Scientist: The target is pyridoxamine 5'-phosphate oxidase from Alcaligenaceae.

Target sequence: MSEQSELLKHLQQLLRSKRSASFATLTNQGEPFVSMVPFAIDTQHAHFVIHISEFAAHTRYLLQRPTASLMLCTSEEEDKPVHDLSRVTFQVNAIAQERGTTSWAYYRDVYLNRFPDVEFMTHFKDFNFFALEITRIRQVAGFGAAKTLDVSEVQSLIKTL

Starting minibinder: NEADDPFSPAGDRRINRIAEILVKPGLKYLLKKRGLDPDNSKDKKKVEALLKSIQRIIRFYLN

In silico complex, binder last:
Amino acid sequence: MSEQSELLKHLQQLLRSKRSASFATLTNQGEPFVSMVPFAIDTQHAHFVIHISEFAAHTRYLLQRPTASLMLCTSEEEDKPVHDLSRVTFQVNAIAQERGTTSWAYYRDVYLNRFPDVEFMTHFKDFNFFALEITRIRQVAGFGAAKTLDVSEVQSLIKTL
Amino acid sequence: NEADDPFSPAGDRRINRIAEILVKPGLKYLLKKRGLDPDNSKDKKKVEALLKSIQRIIRFYLN
Repeated sequence: MSEQSELLKHLQQLLRSKRSASFATLTNQGEPFVSMVPFAIDTQHAHFVIHISEFAAHTRYLLQRPTASLMLCTSEEEDKPVHDLSRVTFQVNAIAQERGTTSWAYYRDVYLNRFPDVEFMTHFKDFNFFALEITRIRQVAGFGAAKTLDVSEVQSLIKTL
Repeated sequence: NEADDPFSPAGDRRINRIAEILVKPGLKYLLKKRGLDPDNSKDKKKVEALLKSIQRIIRFYLN
């Protein structure tokens, strides 16, 4: 199995197991702001999907500057060195979904498939769905491999999930 | 607006107020959907657990 094939398998496992990510946005002044968001995966278009409140700071920042990053990392374990932790960073562009459209309904269904217990939140009009379009990917695997991955290959992987 | 700053006390107060405002309609919706009656002693523990769950979820999504 090639090194690239191994990295893609590891990425697939990470995407199947992680339901939240560190989410980096830029404040109005251009400062970094890091928060955490749950995310679902749109396997049809290879987007991430988030559902966030217009009153949360990261939503206001994202609406002003729609570029952001998601980072997924394996969980720390008591017996595992932190230097062996693997992670992937996705650079993304955010695309707000307008309530009342078929696109909004589609992303609602994608999100609730992963998080059915938060269906009641979708009735709050001050919450918005965003599709997150992947623009760049950098993976650091716990076995020392680090690579900037090809977006089209990662998109193909996401469509098989 | 200072209330838009997540590091300010005004921002904290705004988020807390919004969280409290959202709990009531959220609970009302779920009680109806699950067929729970908050005035029925048989449902009391389920209603209390649901309320706590709603509060945690709402506050998670506001922060």

Colleague: All the structures and binding effects we discuss are predicted by modelling, not measured.

Scientist: The first round is R14F, in the binder's first helix. What happens?

Colleague: It is predicted to be tolerated. The arginine lies against the target's F55, close to the like-charged R60. Phenylalanine keeps the F55 contact and removes that charge pairing, but to no clear benefit, so the starting design remains the current lead.

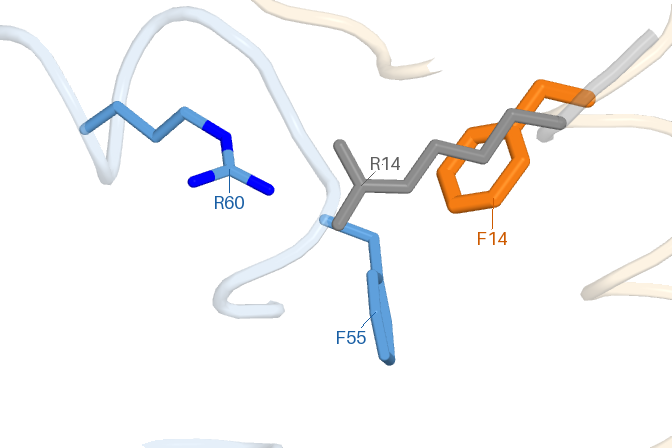
R14F beside the target's F55 and R60, with the old side chain gray, the new one orange and target residues blue. Only one of the repeated predictions is pictured each time, with dashes for its possible hydrogen bonds; the text counts only contacts that most of the models share.

Scientist: What about D5E/I57K, in the binder's opening loop and second helix?

Colleague: The modelled interface holds about level. D5 only grazes the target's R60, while the longer glutamate hydrogen-bonds to the target's Y61. I57 rests on the target's V118, F120 and M121; lysine keeps the first two and exchanges M121 for D117. The binder's D4, L22 and I58 each lose some packing, so gains and losses may cancel. Neither mutation is kept.

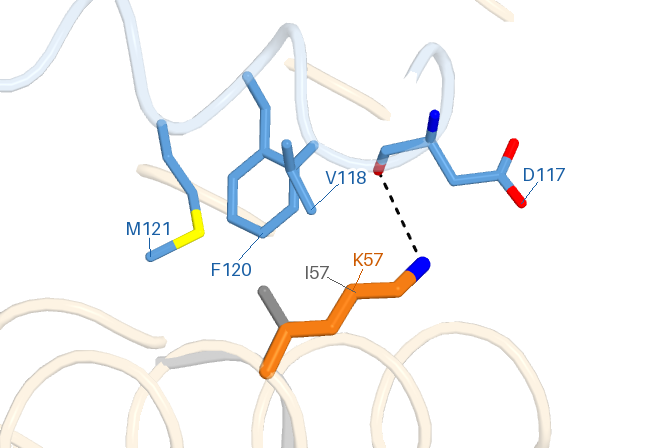
I57K with the target's D117, V118, F120 and M121.

Scientist: And L22I/K33A, both in the first helix?

Colleague: That pair is predicted to be damaging. In the current lead, L22 nestles against the target's F124 and F127, and K33 forms a salt bridge with its E119. The mutant has no reliable pose, so its contacts are unknown. Alanine cannot make that bridge, and isoleucine branches closer to the backbone, but I can't separate their effects.

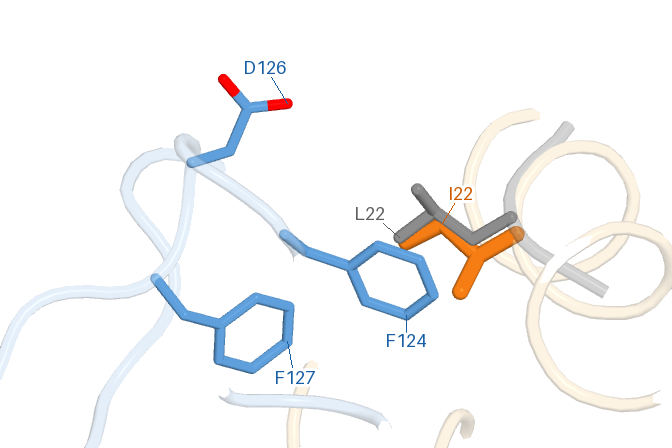
L22I with the target's F124, D126 and F127.

Scientist: How does P25A fare, in the same helix?

Colleague: The modelled interface improves, making this the current lead. Proline hardly reaches the target's F124, whereas alanine settles against it. Alanine also restores the backbone hydrogen-bond donor that proline lacks, so a more regular helix may be part of the explanation.

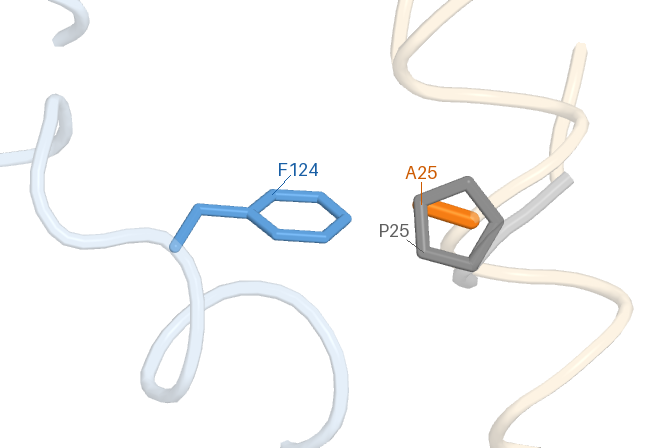
P25A beside the target's F124.

Scientist: Next is G26A/S53K, one mutation in each helix.

Colleague: Together they are predicted to be advantageous, and both join P25A in the current lead. G26 just brushes the target's F120 and F124, while alanine puts a methyl group against F120. The binder's S53 has no consistent partner, but lysine reaches the target's D117 and forms a salt bridge. Better packing, a steadier helix or the charge pair could each contribute.

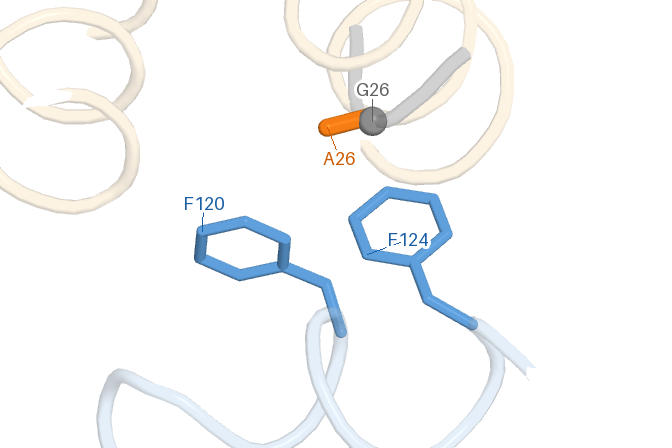
G26A with the target's F120 and F124.

Scientist: What does Y29H do in the first helix?

Colleague: The modelled interface deteriorates, so tyrosine stays. It lies against the target's E119, F120 and H123 and hydrogen-bonds to E119 and H123. Histidine makes only glancing contact with F120 and H123, probably because it is too short to do both the packing and the bonding.

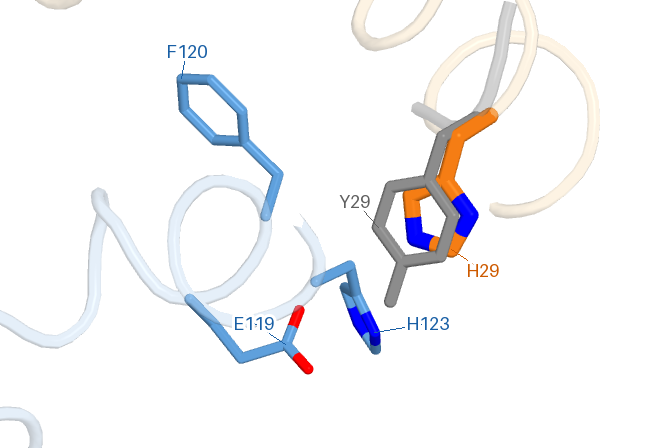
Y29H with the target's E119, F120 and H123.

Scientist: And I18H, earlier in that helix?

Colleague: This mutation is predicted to be tolerated. Histidine preserves isoleucine's contact with the target's F55 and adds a hydrogen bond to its D126. Meanwhile the binder's R14 gains contact with F55 and I15 loses it. The position seems to accept a polar ring, but the current lead is unchanged.

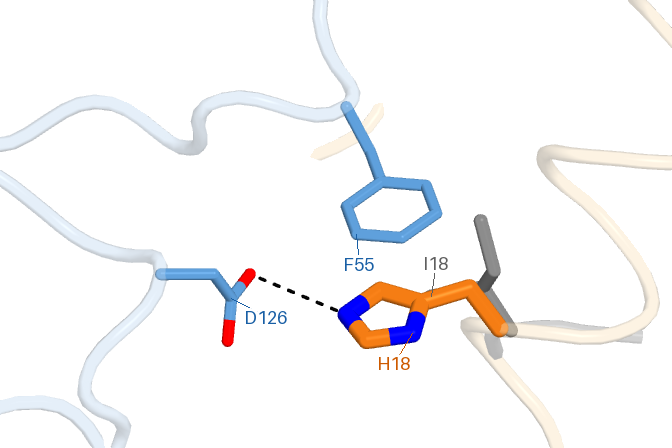
I18H with the target's F55 and D126.

Scientist: What comes of D4N, in the opening loop?

Colleague: The modelled interface is essentially unchanged, and D4 stays. Both residues rest against the target's R60 and share a backbone hydrogen bond with it, which suggests the negative charge is dispensable here.

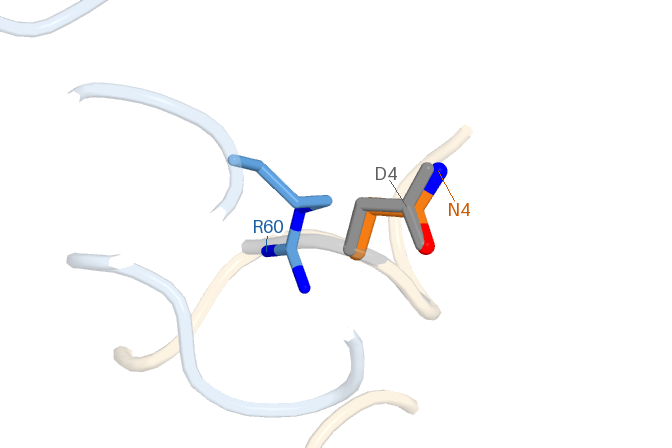
D4N beside the target's R60.

Scientist: How about F7V/I58F, in the loop and second helix?

Colleague: The prediction is that they are damaging. F7 lies against the target's F33, while valine loses that contact and merely skims A57. Phenylalanine at 58 extends isoleucine's packing from the target's F120 and M121 to F124 and F127. The binder's Y61 also gains a hydrogen bond to H51, and L62 reaches F55, but its D4, P6 and Y29 lose packing on R60, F33 and E119, respectively. A looser loop may outweigh the gains, or the larger ring may shift the fit. Both are dropped.

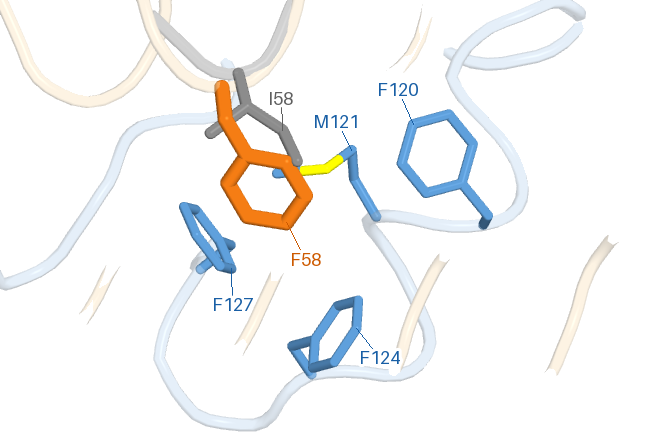
I58F with the target's F120, M121, F124 and F127.

Scientist: And I54V, in the second helix?

Colleague: It is predicted to be tolerated. Valine is one carbon smaller and still meets the target's F120, although the binder's I58 slips off M121. Either hydrophobic side chain appears adequate, and the current lead keeps isoleucine.

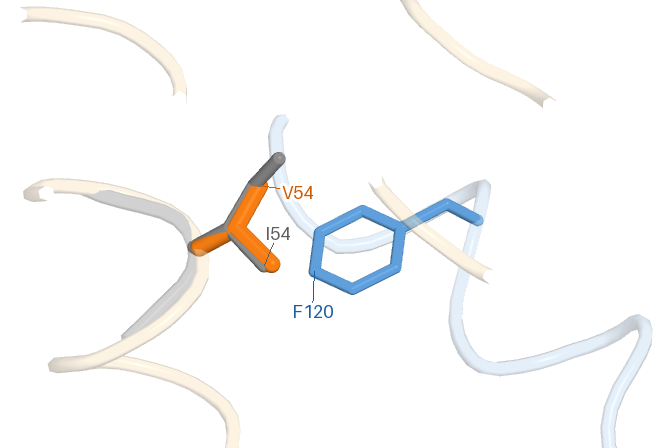
I54V beside the target's F120.

Scientist: What about F7Y/L62I, in the loop and at the end of the second helix?

Colleague: With these, the modelled interface deteriorates. Tyrosine only grazes the target's F33, where phenylalanine sits snugly. L62 lightly touches the target's S53, F55, A56 and F127, while isoleucine settles on F55, as does the binder's L22. The weaker loop contact might matter, but this round alone can't assign the loss. The pair is set aside.

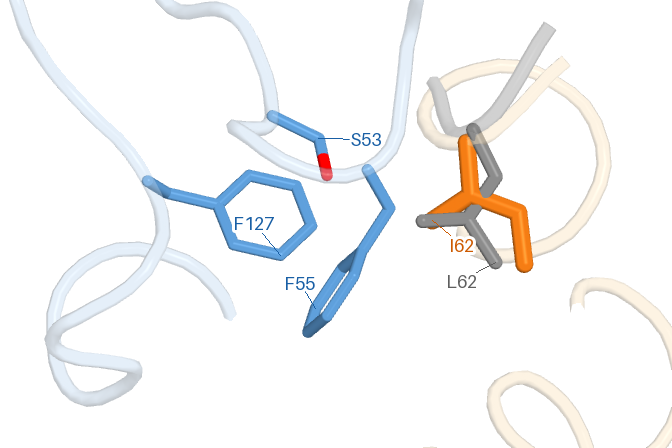
L62I with the target's S53, F55 and F127.

Scientist: What does F7Y do by itself?

Colleague: Alone, it is predicted to be tolerated, though it isn't adopted. Tyrosine now stays against the target's F33, and the binder's R14 picks up F55. Either aromatic ring seems to serve, which points to L62I, or its combination with F7Y, as the previous round's problem.

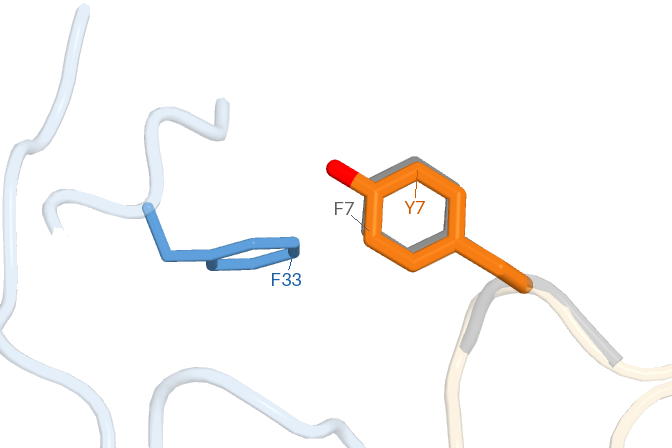
F7Y beside the target's F33.

Scientist: Then F7E/A25P, in the loop and first helix?

Colleague: The modelled interface deteriorates sharply, and neither is kept. Glutamate, a poor match for an aromatic surface, nearly loses the target's F33. The binder's P6 comes off F33 too, and D4 stops packing against R60. Its L62 gains F55 and R14 moves away from R60, evidently without compensating. Position 25 has only marginal contact with the target's F124 as either residue here, but restoring proline reverses an earlier gain and may distort the helix. Both mutations could contribute.

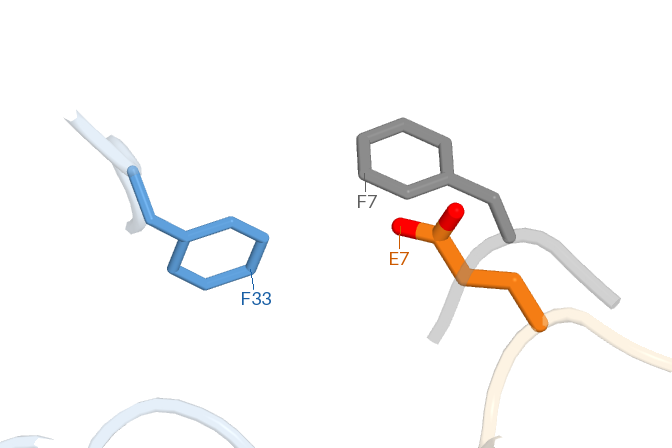
F7E beside the target's F33.

Scientist: How does L30F/Y61L turn out, with one mutation in each helix?

Colleague: It is predicted to be severely damaging, so the current lead stands. Position 30 meets the target's F120 with either side chain. The binder's Y61, however, lies among the target's P38, H51, M121 and F127 and hydrogen-bonds to Y111; leucine retains only M121 and F127. The binder's Y29 also loses its hold on E119. Losing the ring and hydroxyl at 61 is a plausible cause, though added bulk at 30 may share the blame.

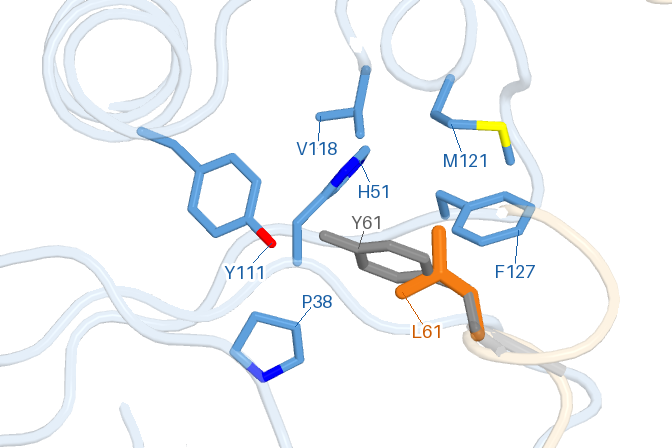
Y61L with the target's P38, H51, Y111, V118, M121 and F127.

Scientist: And L22K, in the first helix?

Colleague: Here the modelled interface improves, and the mutation enters the current lead. Leucine touches the target's F124 and F127. Lysine gives up F127 but keeps its carbon chain against F124 and forms a salt bridge with D126. The binder's R14, I58 and L62 also gain packing on F55, F124 and F127, respectively. Lysine probably suits this spot because a hydrophobic patch borders an acidic residue.

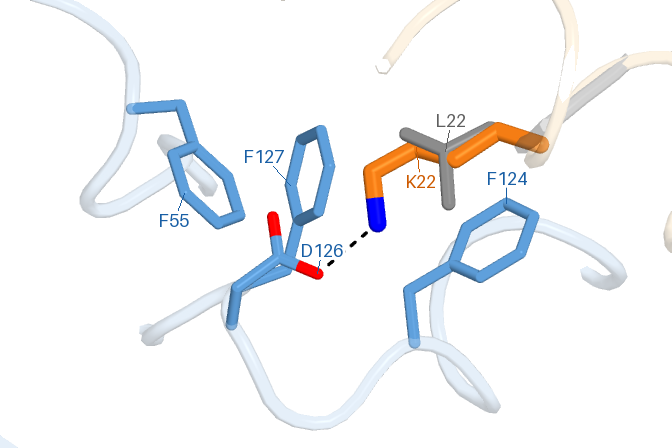
L22K with the target's F55, F124, D126 and F127.

Scientist: What happens with P6E, in the opening loop?

Colleague: The mutation is predicted to be damaging and isn't kept. Proline rests on the target's F33 and A57. Glutamate keeps A57, forms a salt bridge with R60 and hydrogen-bonds to the target's Y61, but loses F33, and the binder's D4 no longer packs against R60. Proline's shape and rigidity may be worth more than those exposed polar contacts.

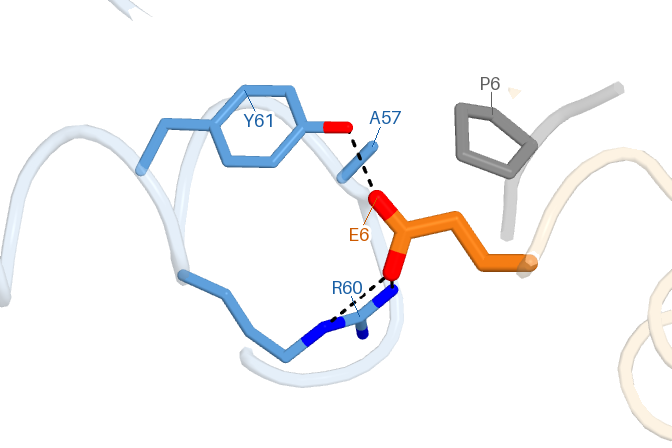
P6E with the target's A57, R60 and Y61, with the old binder laid onto the new pose.

Scientist: Which design comes out best overall?

Colleague: The one carrying L22K/P25A/G26A/S53K. Its modelled interface is greatly improved over the start, and the pose is predicted with confidence.

Final sequence: NEADDPFSPAGDRRINRIAEIKVKAALKYLLKKRGLDPDNSKDKKKVEALLKKIQRIIRFYLN

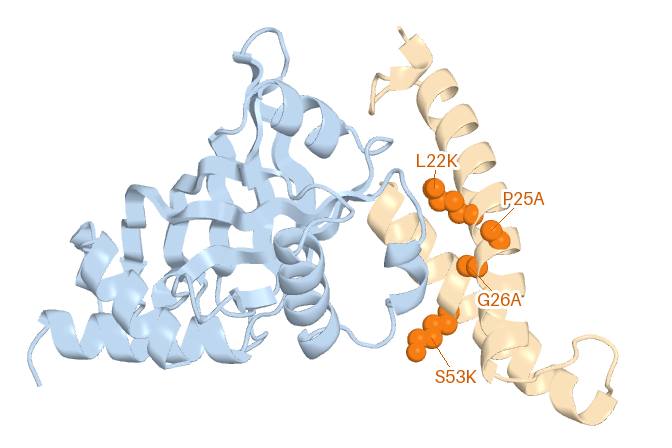
The final complex, with the target pale blue, the binder pale orange and side chains that differ from the start as orange spheres.

Scientist: So what does this target want from a binder?

Colleague: The predictions favor hydrophobic cover for the target's V118, F120, M121, F124 and F127, supplied by the binder's L30, I54, I57, I58 and L62, with small, helix-friendly alanines at 25 and 26. They favor tyrosines at 29 and 61, which combine packing with hydrogen bonds. Around that core, the binder's K22, K33 and K53 pair with the target's D126, E119 and D117, though only K22 is assessed alone.

Further out, the binder's F60 covers the target's M36 and P38, and positions 14, 15 and 18 cover F55, with some freedom at 14 and 18. In the loop, the predictions favor proline at 6 and an aromatic ring at 7 against the target's F33. They argue against proline at 25, shortening the tyrosines at 29 and 61, and trading the loop's packing for acidic side chains, even when that adds a salt bridge.